Mutating an antibody Fv against a Pseudomonas fimbrial protein

The starting design was a 231-residue antibody Fv, set against a Pseudomonas fimbrial protein so that its heavy and light chains covered neighbouring patches. All structures and binding outcomes here were computed, not measured. Residues are numbered sequentially along each chain, not by an antibody scheme.

Target: MVQLIKIGPILPGSRLNSTAVAKATSYVHNIFGTPIPDLSANIFLPSINFLVPTCQTRDMNVNLGDIYIGKFQGIGSEAGKQDFDIRLENCPGGFTKILYRLDPINETIDSDKGIIRIDKGSDAAAGIAVRIASRDSKLKLGTQQKIPNYVGEKGTYSIPLTASYYQTGAITPGTANASLEFTIEYQ

Starting design: VH: QVQLVQSGAEVKKPGASVKVSCKASGYNFDDSFMHWVRQAPGQGLEWMGETGNYDGETTYNEKFKGKATMTRDTSTSTAYMELSSLRSEDTAVYYCTIEFISEPGLEYWGQGTLVTVSS VL: DIVMTQTPLSLSVTPGQPASISCRSSQSLLNDYGETELEWYLQKPGQSPKLLIYKVSNRASGVPDRFSGSGSGTDFTLKISRVEAEDVGVYYCFQKYGVSLTFGQGTKLEIK

The predicted pose of the binder on its target:
């Protein structure tokens, strides 16, 4: 149980951060004649609840699902695209915009294309990365972006994203996990 | 040093279009928002809209939806505002002004671009 | 849209005397975070606008302390304790409540 405890006055204009951690888990499916997932991705987006009116979100896992290595068409190709939304509940009204930023915990390969390295480990795939992109707009990892549908009113908003596998080299089967942090700023 | 340099004055005929540029320097363009403000001759200031300089997401003043198109080119640190179907009431000085996430208000303004619409 | 109404629209002041400009909004500018984003700008003749006051009462960098802002809700005031010749120009209030931002119609300050 996470309990929000106000220790002192929250000053006007104070930044309240919802740190987002996205984890992508990939499994290699059926290449070796066993029911082992090829690639699966989990994106963890932790939520922070405060007594001050702020957008609320929950931890989430985005599972890209199992995919055959044969679905990739070479270096720079994508496969296993999965749409997902970051849902922001009880966002405050009266701001001109609400900004978000995605910061990978994993090493960034290409921030403009949203490409991040997967977790290391003995079970990890090779030649595979995770790509995060916006469905409605352009997304750069580590850069503040507008929540595109914010209308200045209290309510629920969504950030429409996609996650996919991205081929970086010759693929070997394994897991493909990645994590990102998610930050919100009110303007 | 933050600077905003706008394109030069324009004279256009009714029905034409115009594209005003605003080149920014002295800061990280991607971490800012460009606002456009118009001022008709002898009149007050009127906010037209804002664009996120990285993501290109634009919030228009409802009055200018369909009239103005705000864009940018991150590789040149340049914002653009295009007016279509020009009429004589579009004659005005057009300002760009930049908002930084970490700074209060609109401290930095372009020099203004006079657009004159006459037959 | 939120309408911002300034009074007076024109003001003639003897140097060294105080000046006061009122700005009234058509609705409360208090956001759900408990903040009010009300700004004041000065446009000197032939120049681009310059920020004077942000968040109702905070002076921008380099603004003399003779300028002060106050107010809440729908009623806001800019005061100049002692008008100087360099203060000539048009003063605008500017509201940043929600996604539709608006200026007041302006108040022209002149020296008598």
């Amino acid at each position: 149980m996470v309990q929000l405890i106000k220790i002192g006055p929250i000053l006007p204009g104070s930044r309240l951060n919802s740190t987002a951690v996205a984890k992508a888990t990939s499994y290699v499916h059926n290449i070796f004649g066993t029911p082992i997932p090829d690639l699966s991705a989990n994106i963890f987006l932790p939520s922070i609840n405060f007594l001050v009116p702020t957008c609320q979100t929950r931890d989430m896992n985005v599972n890209l699902g199992d995919i055959y290595i044969g679905k990739f068409q070479g270096i720079g190709s994508e496969a296993g695209k999965q749409d997902f939304d970051i849902r922001l509940e009880n966002c405050p009204g009266g701001f001109t915009k609400i900004l978000y930023r995605l910061d990978p915990i994993n090493e960034t390969i290409d921030s403009d294309k949203g490409i991040i390295r997967i977790d290391k480990g003995s079970d990890a795939a090779a030649g595979i990365a995770v790509r995060i992109a916006s469905r409605d707009s352009k997304l750069k990892l580590g850069t503040q972006q507008k929540i595109p549908n914010y209308v200045g009113e209290k309510g629920t908003y969504s950030i429409p994203l996609t996650a996919s596998y991205y081929q970086t080299g010759a693929i070997t089967p394994g897991t493909a996990n990645a994590s990102l942090e998610f930050t919100i700023e009110y303007q | 040093q933050v600077q905003l340099v706008q394109s030069g004055a324009e004279v256009k005929k009714p029905g034409a279009s115009v594209k005003v540029s605003c080149k920014a320097s002295g800061y990280n363009f991607d971490d800012s928002f460009m606002h456009w403000v118009r001022q008709a001759p002898g009149q007050g200031l009127e906010w037209m809209g804002e664009t996120g300089n990285y993501d290109g997401e634009t919030t228009y003043n409802e009055k200018f939806k369909g009239k103005a198109t705000m864009t940018r080119d991150t590789s040149t640190s340049t914002a653009y505002m295009e007016l279509s179907s020009l009429r004589s009431e579009d004659t005005a000085v057009y300002y760009c002004t930049i908002e930084f996430i970490s700074e209060p208000g609109l401290e930095y303004w372009g020099q203004g671009t006079l657009v004159t619409v006459s037959s | 849209d939120i309408v911002m109404t300034q009074t007076p629209l024109s003001l003639s002041v003897t140097p060294g005397q105080p000046a006061s400009i009122s700005c009234r909004s058509s609705q409360s500018l208090l956001n759900d975070y408990g903040e009010t984003e009300l700004e004041w700008y000065l446009q000197k003749p032939g120049q681009s606008p310059k920020l004077l006051i942000y968040k109702v009462s905070n002076r921008a960098s380099g603004v003399p302390d003779r300028f002060s802002g106050s107010g809440s809700g729908t009623d806001f005031t800019l005061k100049i304790s002692r008008v100087e010749a360099e203060d000539v120009g048009v003063y605008y209030c500017f509201q940043k409540y929600g996604v539709s931002l608006t200026f007041g119609q302006g108040t022209k300050l002149e020296i008598k």

The heavy chain faced a lysine-rich surface. Heavy Asp30, Glu50 and Glu99 formed salt bridges among target Lys97, Lys140 and Lys146, while heavy Phe33, Tyr54 and Ile101 supplied packing. The light chain lay along the target loop from Pro92 to Phe95.

The first design changed light aspartate 32 to glutamate. Its predicted hold on the target was far looser than that of the parent sequence, meaning the best design so far. Asp32 had rested against target Pro92 and Gly93, hydrogen bonding to the Gly93 backbone through both main chain and side chain. The mutant could not be placed reliably. Since the charge was unchanged, the extra methylene probably spoiled a close fit.

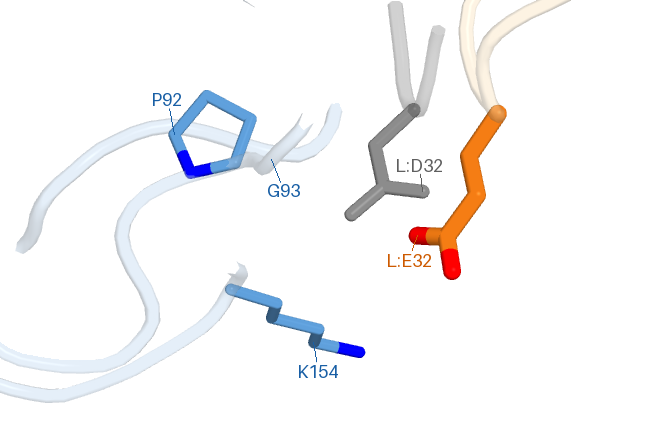
Light aspartate 32 to glutamate on the parent's pose, with the old side chain gray, the new one orange, and target Pro92, Gly93 and Lys154 blue. Only one of the repeated predictions is pictured each time, with dashes for its possible hydrogen bonds; the text follows the consensus of the predictions, so the two can differ.

Given heavy glutamate 57 to asparagine together with light aspartate 32 to glutamate, the antibody was expected to bind worse. Heavy Glu57 had hydrogen bonded to target Ser137 and Lys146. No dependable pose emerged, and because the light mutation had already been unfavorable alone, the result said little about asparagine.

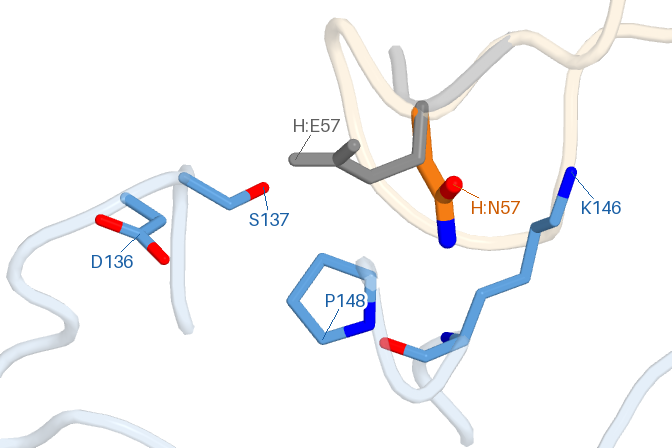
Heavy glutamate 57 to asparagine on the parent's pose, near target Ser137, Lys146 and Pro148.

For heavy aspartate 55 to asparagine with heavy glutamate 57 to glutamine, the forecast was much worse binding. Asp55 had touched target Gln145 and hydrogen bonded to Ser137 and the Lys146 backbone. The mutant's placement was uncertain. Neutralizing both acids may have weakened attraction to the nearby lysines, but their effects could not be separated.

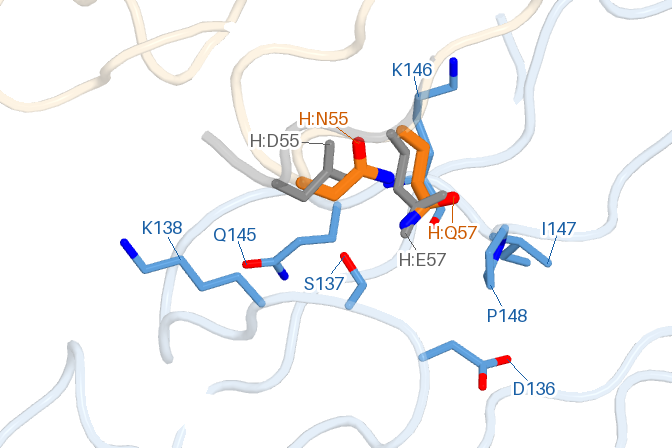
Heavy aspartate 55 to asparagine and glutamate 57 to glutamine on the parent's pose, beside target Ser137, Gln145 and Lys146.

Changing light tyrosine 33 to phenylalanine gave a better predicted binder than the parent sequence. The tyrosine had contacted target Val52 and Phe95, whereas phenylalanine nestled among Pro12, Thr54, Pro92, Phe95 and Tyr186. A ring without a hydroxyl presumably settled more easily into this largely nonpolar patch. Although heavy Asp55 and Glu57 lost their hydrogen bonds to target Ser137, the mutation was carried forward.

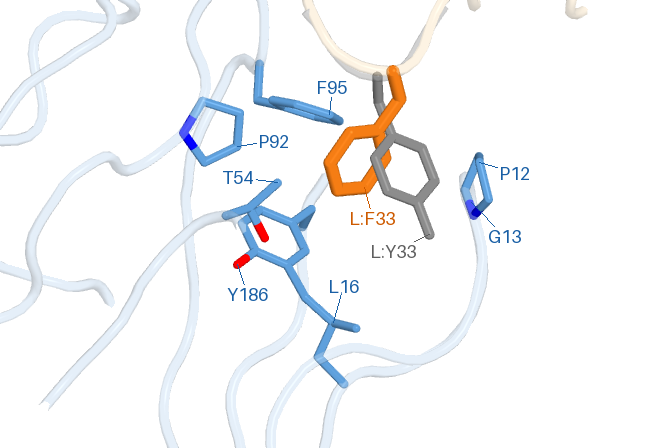
Light tyrosine 33 to phenylalanine among target Pro12, Thr54, Pro92, Phe95 and Tyr186.

With heavy tyrosine 54 to lysine and light tyrosine 97 to leucine, the modelled grip was far weaker. Heavy Tyr54 had lain across target Lys138, Leu139 and Lys140, and light Tyr97 against target Gly94. The design had no trustworthy pose. A lysine placed among lysines could have been repelled, though losing either ring might also have mattered.

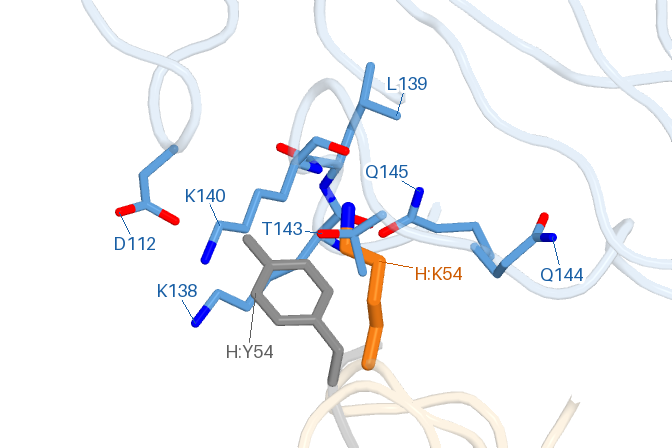
Heavy tyrosine 54 to lysine on the parent's pose, near target Lys138, Leu139 and Lys140.

Light tyrosine 97 to threonine, made alone, was predicted to bind much worse, and left the complex poorly defined. Glycine exposes its backbone to a broad, flat partner, so the tyrosine may have covered target Gly94 in a way that a short, branched side chain could not.

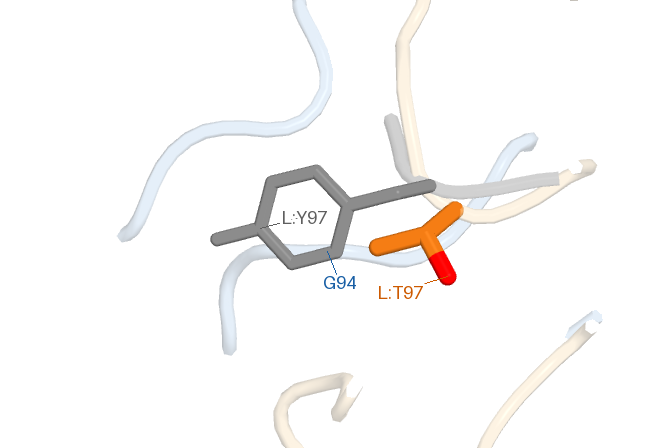
Light tyrosine 97 to threonine on the parent's pose, beside target Gly94.

The prediction for light asparagine 31 to aspartate with light aspartate 32 to glycine was far poorer binding. Asn31 had packed against target Gly94 and Phe95, next to the Asp32 bonds with Gly93. No reliable arrangement was found. Either moving the charge toward Phe95 or removing the side chain at 32 could have unsettled the loop.

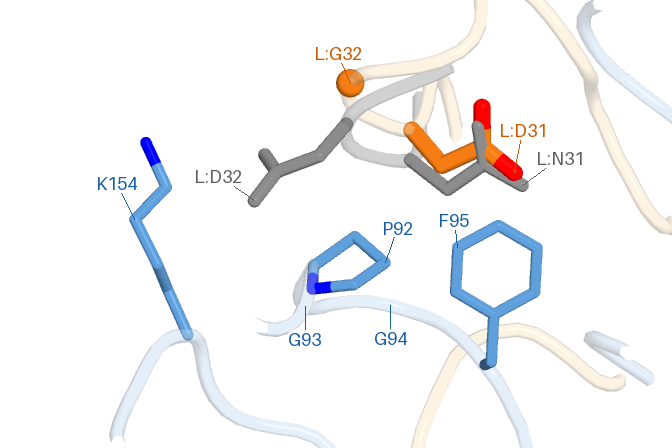
Light asparagine 31 to aspartate and aspartate 32 to glycine on the parent's pose, along target Pro92 to Phe95.

The design with heavy glutamate 57 to leucine was computed to be a better binder and became the parent sequence. Leucine kept the packing on target Ser137 and Lys146 and the main-chain hydrogen bond to Lys146, and it also reached Pro148. Elsewhere, heavy Asn53 bonded to the target Gln144 backbone, heavy Glu50 lost its packing on target Lys97, and heavy Arg72 no longer sat close to the like-charged target Lys138. Position 57 evidently needed no charge, and the added nonpolar contact may have helped.

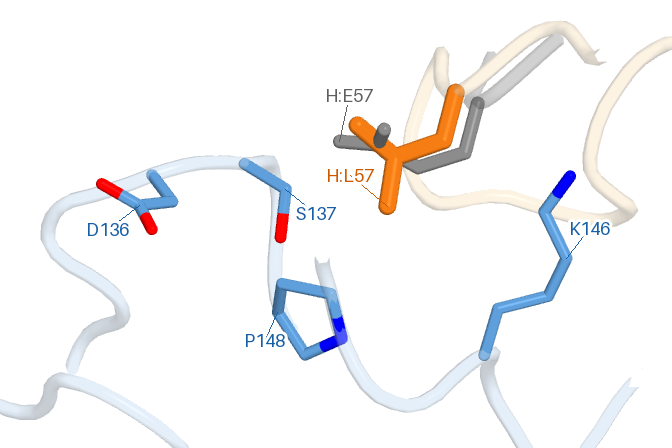
Heavy glutamate 57 to leucine near target Ser137, Lys146 and Pro148.

Heavy aspartate 30 to serine with heavy aspartate 55 to proline greatly loosened the predicted hold. Asp30 had paired with target Lys140, and Asp55 had hydrogen bonded to the backbones of target Lys138 and Lys146. The mutant's position was unresolved. Serine cannot form a salt bridge, and proline has neither a carboxylate nor a backbone NH, so either could have been responsible.

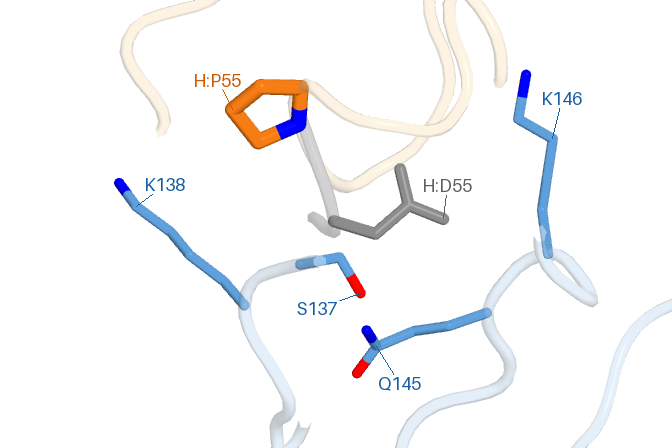
Heavy aspartate 55 to proline on the parent's pose, near target Lys138, Gln145 and Lys146.

Given light valine 99 to proline, the antibody was expected to bind worse. Proline packed on target Val151 as valine had, but neighbouring light Gly98 lost its backbone hydrogen bond to target Gly94. The rigid ring probably shifted the loop, a cost apparently not repaid by a new salt bridge from light Asp32 to target Lys154.

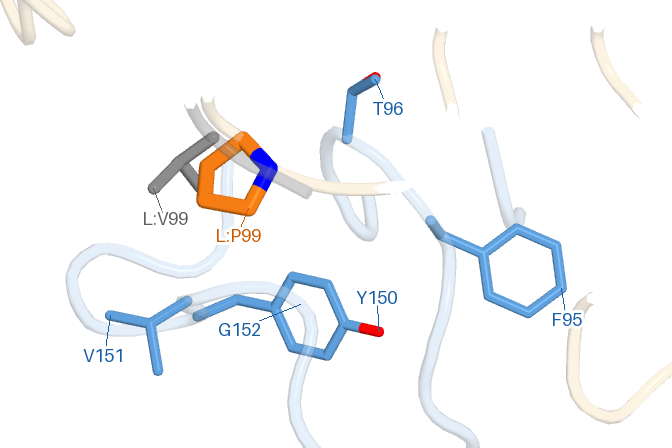
Light valine 99 to proline beside target Tyr150, Val151 and Gly152.

For light aspartate 32 to glutamine, the forecast was much worse binding, again without a credible pose. Like glutamate, glutamine is longer than aspartate. Together with the glycine-containing design, this suggested that target Gly93 suited a short side chain able to accept a hydrogen bond.

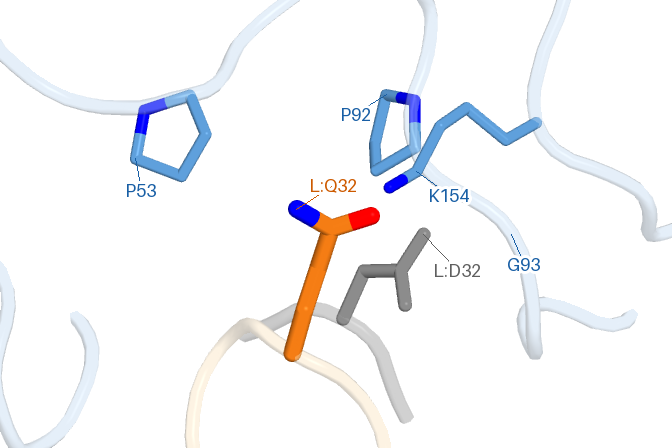
Light aspartate 32 to glutamine on the parent's pose, near target Pro92, Gly93 and Lys154.

Light leucine 101 to glutamate made a far worse predicted binder. Leucine had packed against target Thr96, and the mutant could not be positioned with confidence. A carboxylate may have been too costly to bury there.

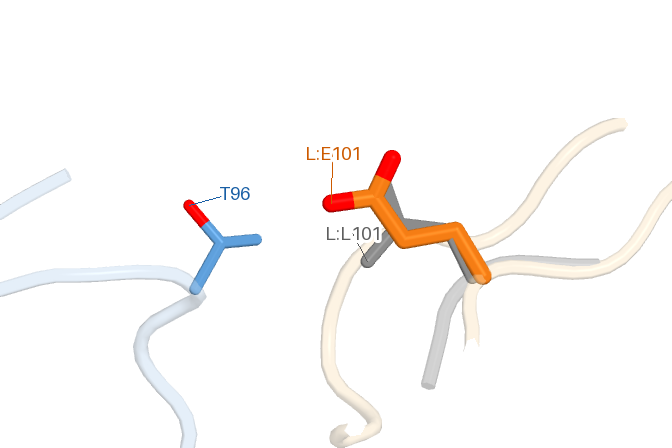
Light leucine 101 to glutamate on the parent's pose, beside target Thr96.

With heavy aspartate 31 to glutamate and light glutamate 37 to asparagine, the modelled hold was firmer, and both mutations were kept. Neither original residue had made steady contact, and the replacements only grazed target Thr143 and Gln187, respectively. Elsewhere, light Asp32 paired with target Lys154, light Lys96 met target Thr96, and heavy Glu50 regained its packing on target Lys97. Heavy Asn53 and Tyr54 let go of target Gln144 and Gln145. The gain seemed indirect and could not be assigned to either mutation.

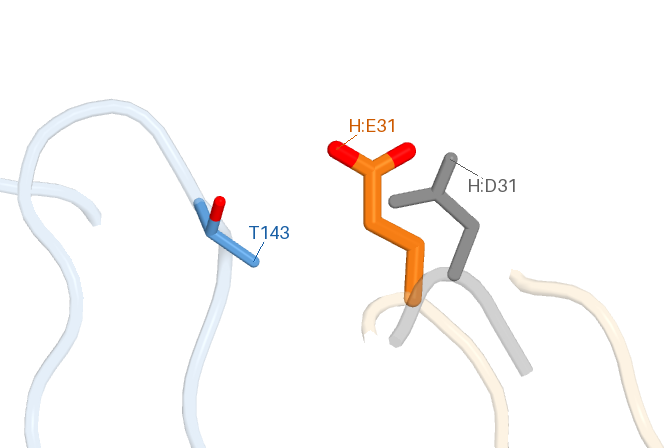
Heavy aspartate 31 to glutamate beside target Thr143.

Given heavy leucine 57 to glutamine and heavy threonine 59 to isoleucine, the antibody was expected to bind about as well, so the parent sequence stayed. Gln57 gave up target Pro148 but added hydrogen bonds to Ser137 and the Lys146 backbone. Position 59 exchanged a faint contact with target Lys146 for one with Tyr150, while heavy Glu50 and light Leu101 lost packing. Gains and losses may have cancelled. The tolerance of glutamine here hinted that Asp55 had been the costlier loss when positions 55 and 57 were neutralized together.

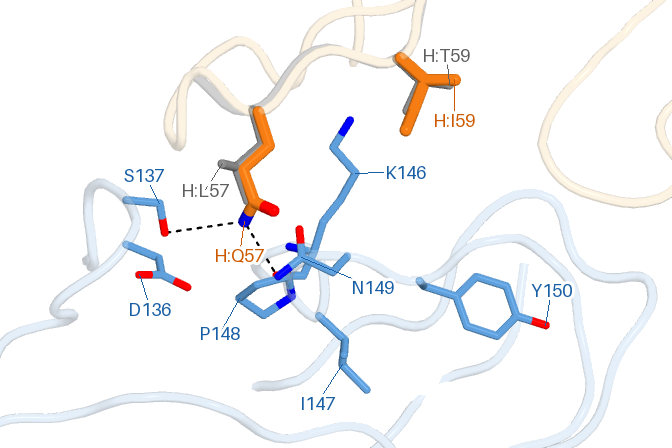
Heavy leucine 57 to glutamine and threonine 59 to isoleucine near target Ser137, Lys146, Pro148 and Tyr150.

For light glutamate 35 to tryptophan, the prediction was essentially no change, and it was not retained. Glutamate had only brushed target Phe95, whereas tryptophan packed on Pro12, Phe95 and Tyr186. The heavy chain gained contacts with target Gln144, Gln145 and Gln187, but heavy Asp55 released target Gln145 and Lys146, and heavy Leu57 lost its Lys146 packing. These losses may have offset the larger aromatic contact.

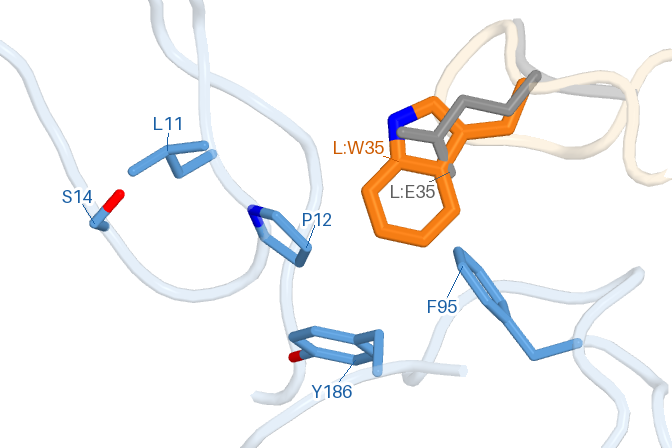
Light glutamate 35 to tryptophan near target Pro12, Phe95 and Tyr186.

The best design overall combined heavy aspartate 31 to glutamate and glutamate 57 to leucine with light tyrosine 33 to phenylalanine and glutamate 37 to asparagine. It was predicted to bind far better than the starting design, with a confidently modelled interface.

Final design: VH: QVQLVQSGAEVKKPGASVKVSCKASGYNFDESFMHWVRQAPGQGLEWMGETGNYDGLTTYNEKFKGKATMTRDTSTSTAYMELSSLRSEDTAVYYCTIEFISEPGLEYWGQGTLVTVSS VL: DIVMTQTPLSLSVTPGQPASISCRSSQSLLNDFGETNLEWYLQKPGQSPKLLIYKVSNRASGVPDRFSGSGSGTDFTLKISRVEAEDVGVYYCFQKYGVSLTFGQGTKLEIK

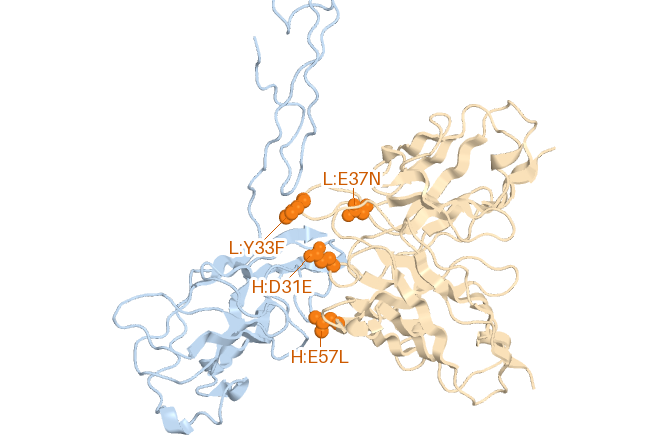
The whole final complex, with the target pale blue, the binder pale orange and the side chains that differ from the start as orange spheres.

Against this target, the predictions favored a close fit to its Pro92 to Thr96 segment: a short aspartate at light 32, phenylalanine at light 33, tyrosine at light 97, leucine at light 101, and an undisturbed backbone bond from light Gly98. On the lysine-rich side, the favored designs kept acids at heavy 30, 50, 55 and 99 and aromatic rings at heavy 33 and 54, although none of these was tested alone. Heavy 57 did better with leucine than glutamate and also appeared to accept glutamine. The predictions argued against lengthening light 32, replacing the ring at light 97 with a small side chain, putting proline at light 99 or placing an acid at light 101.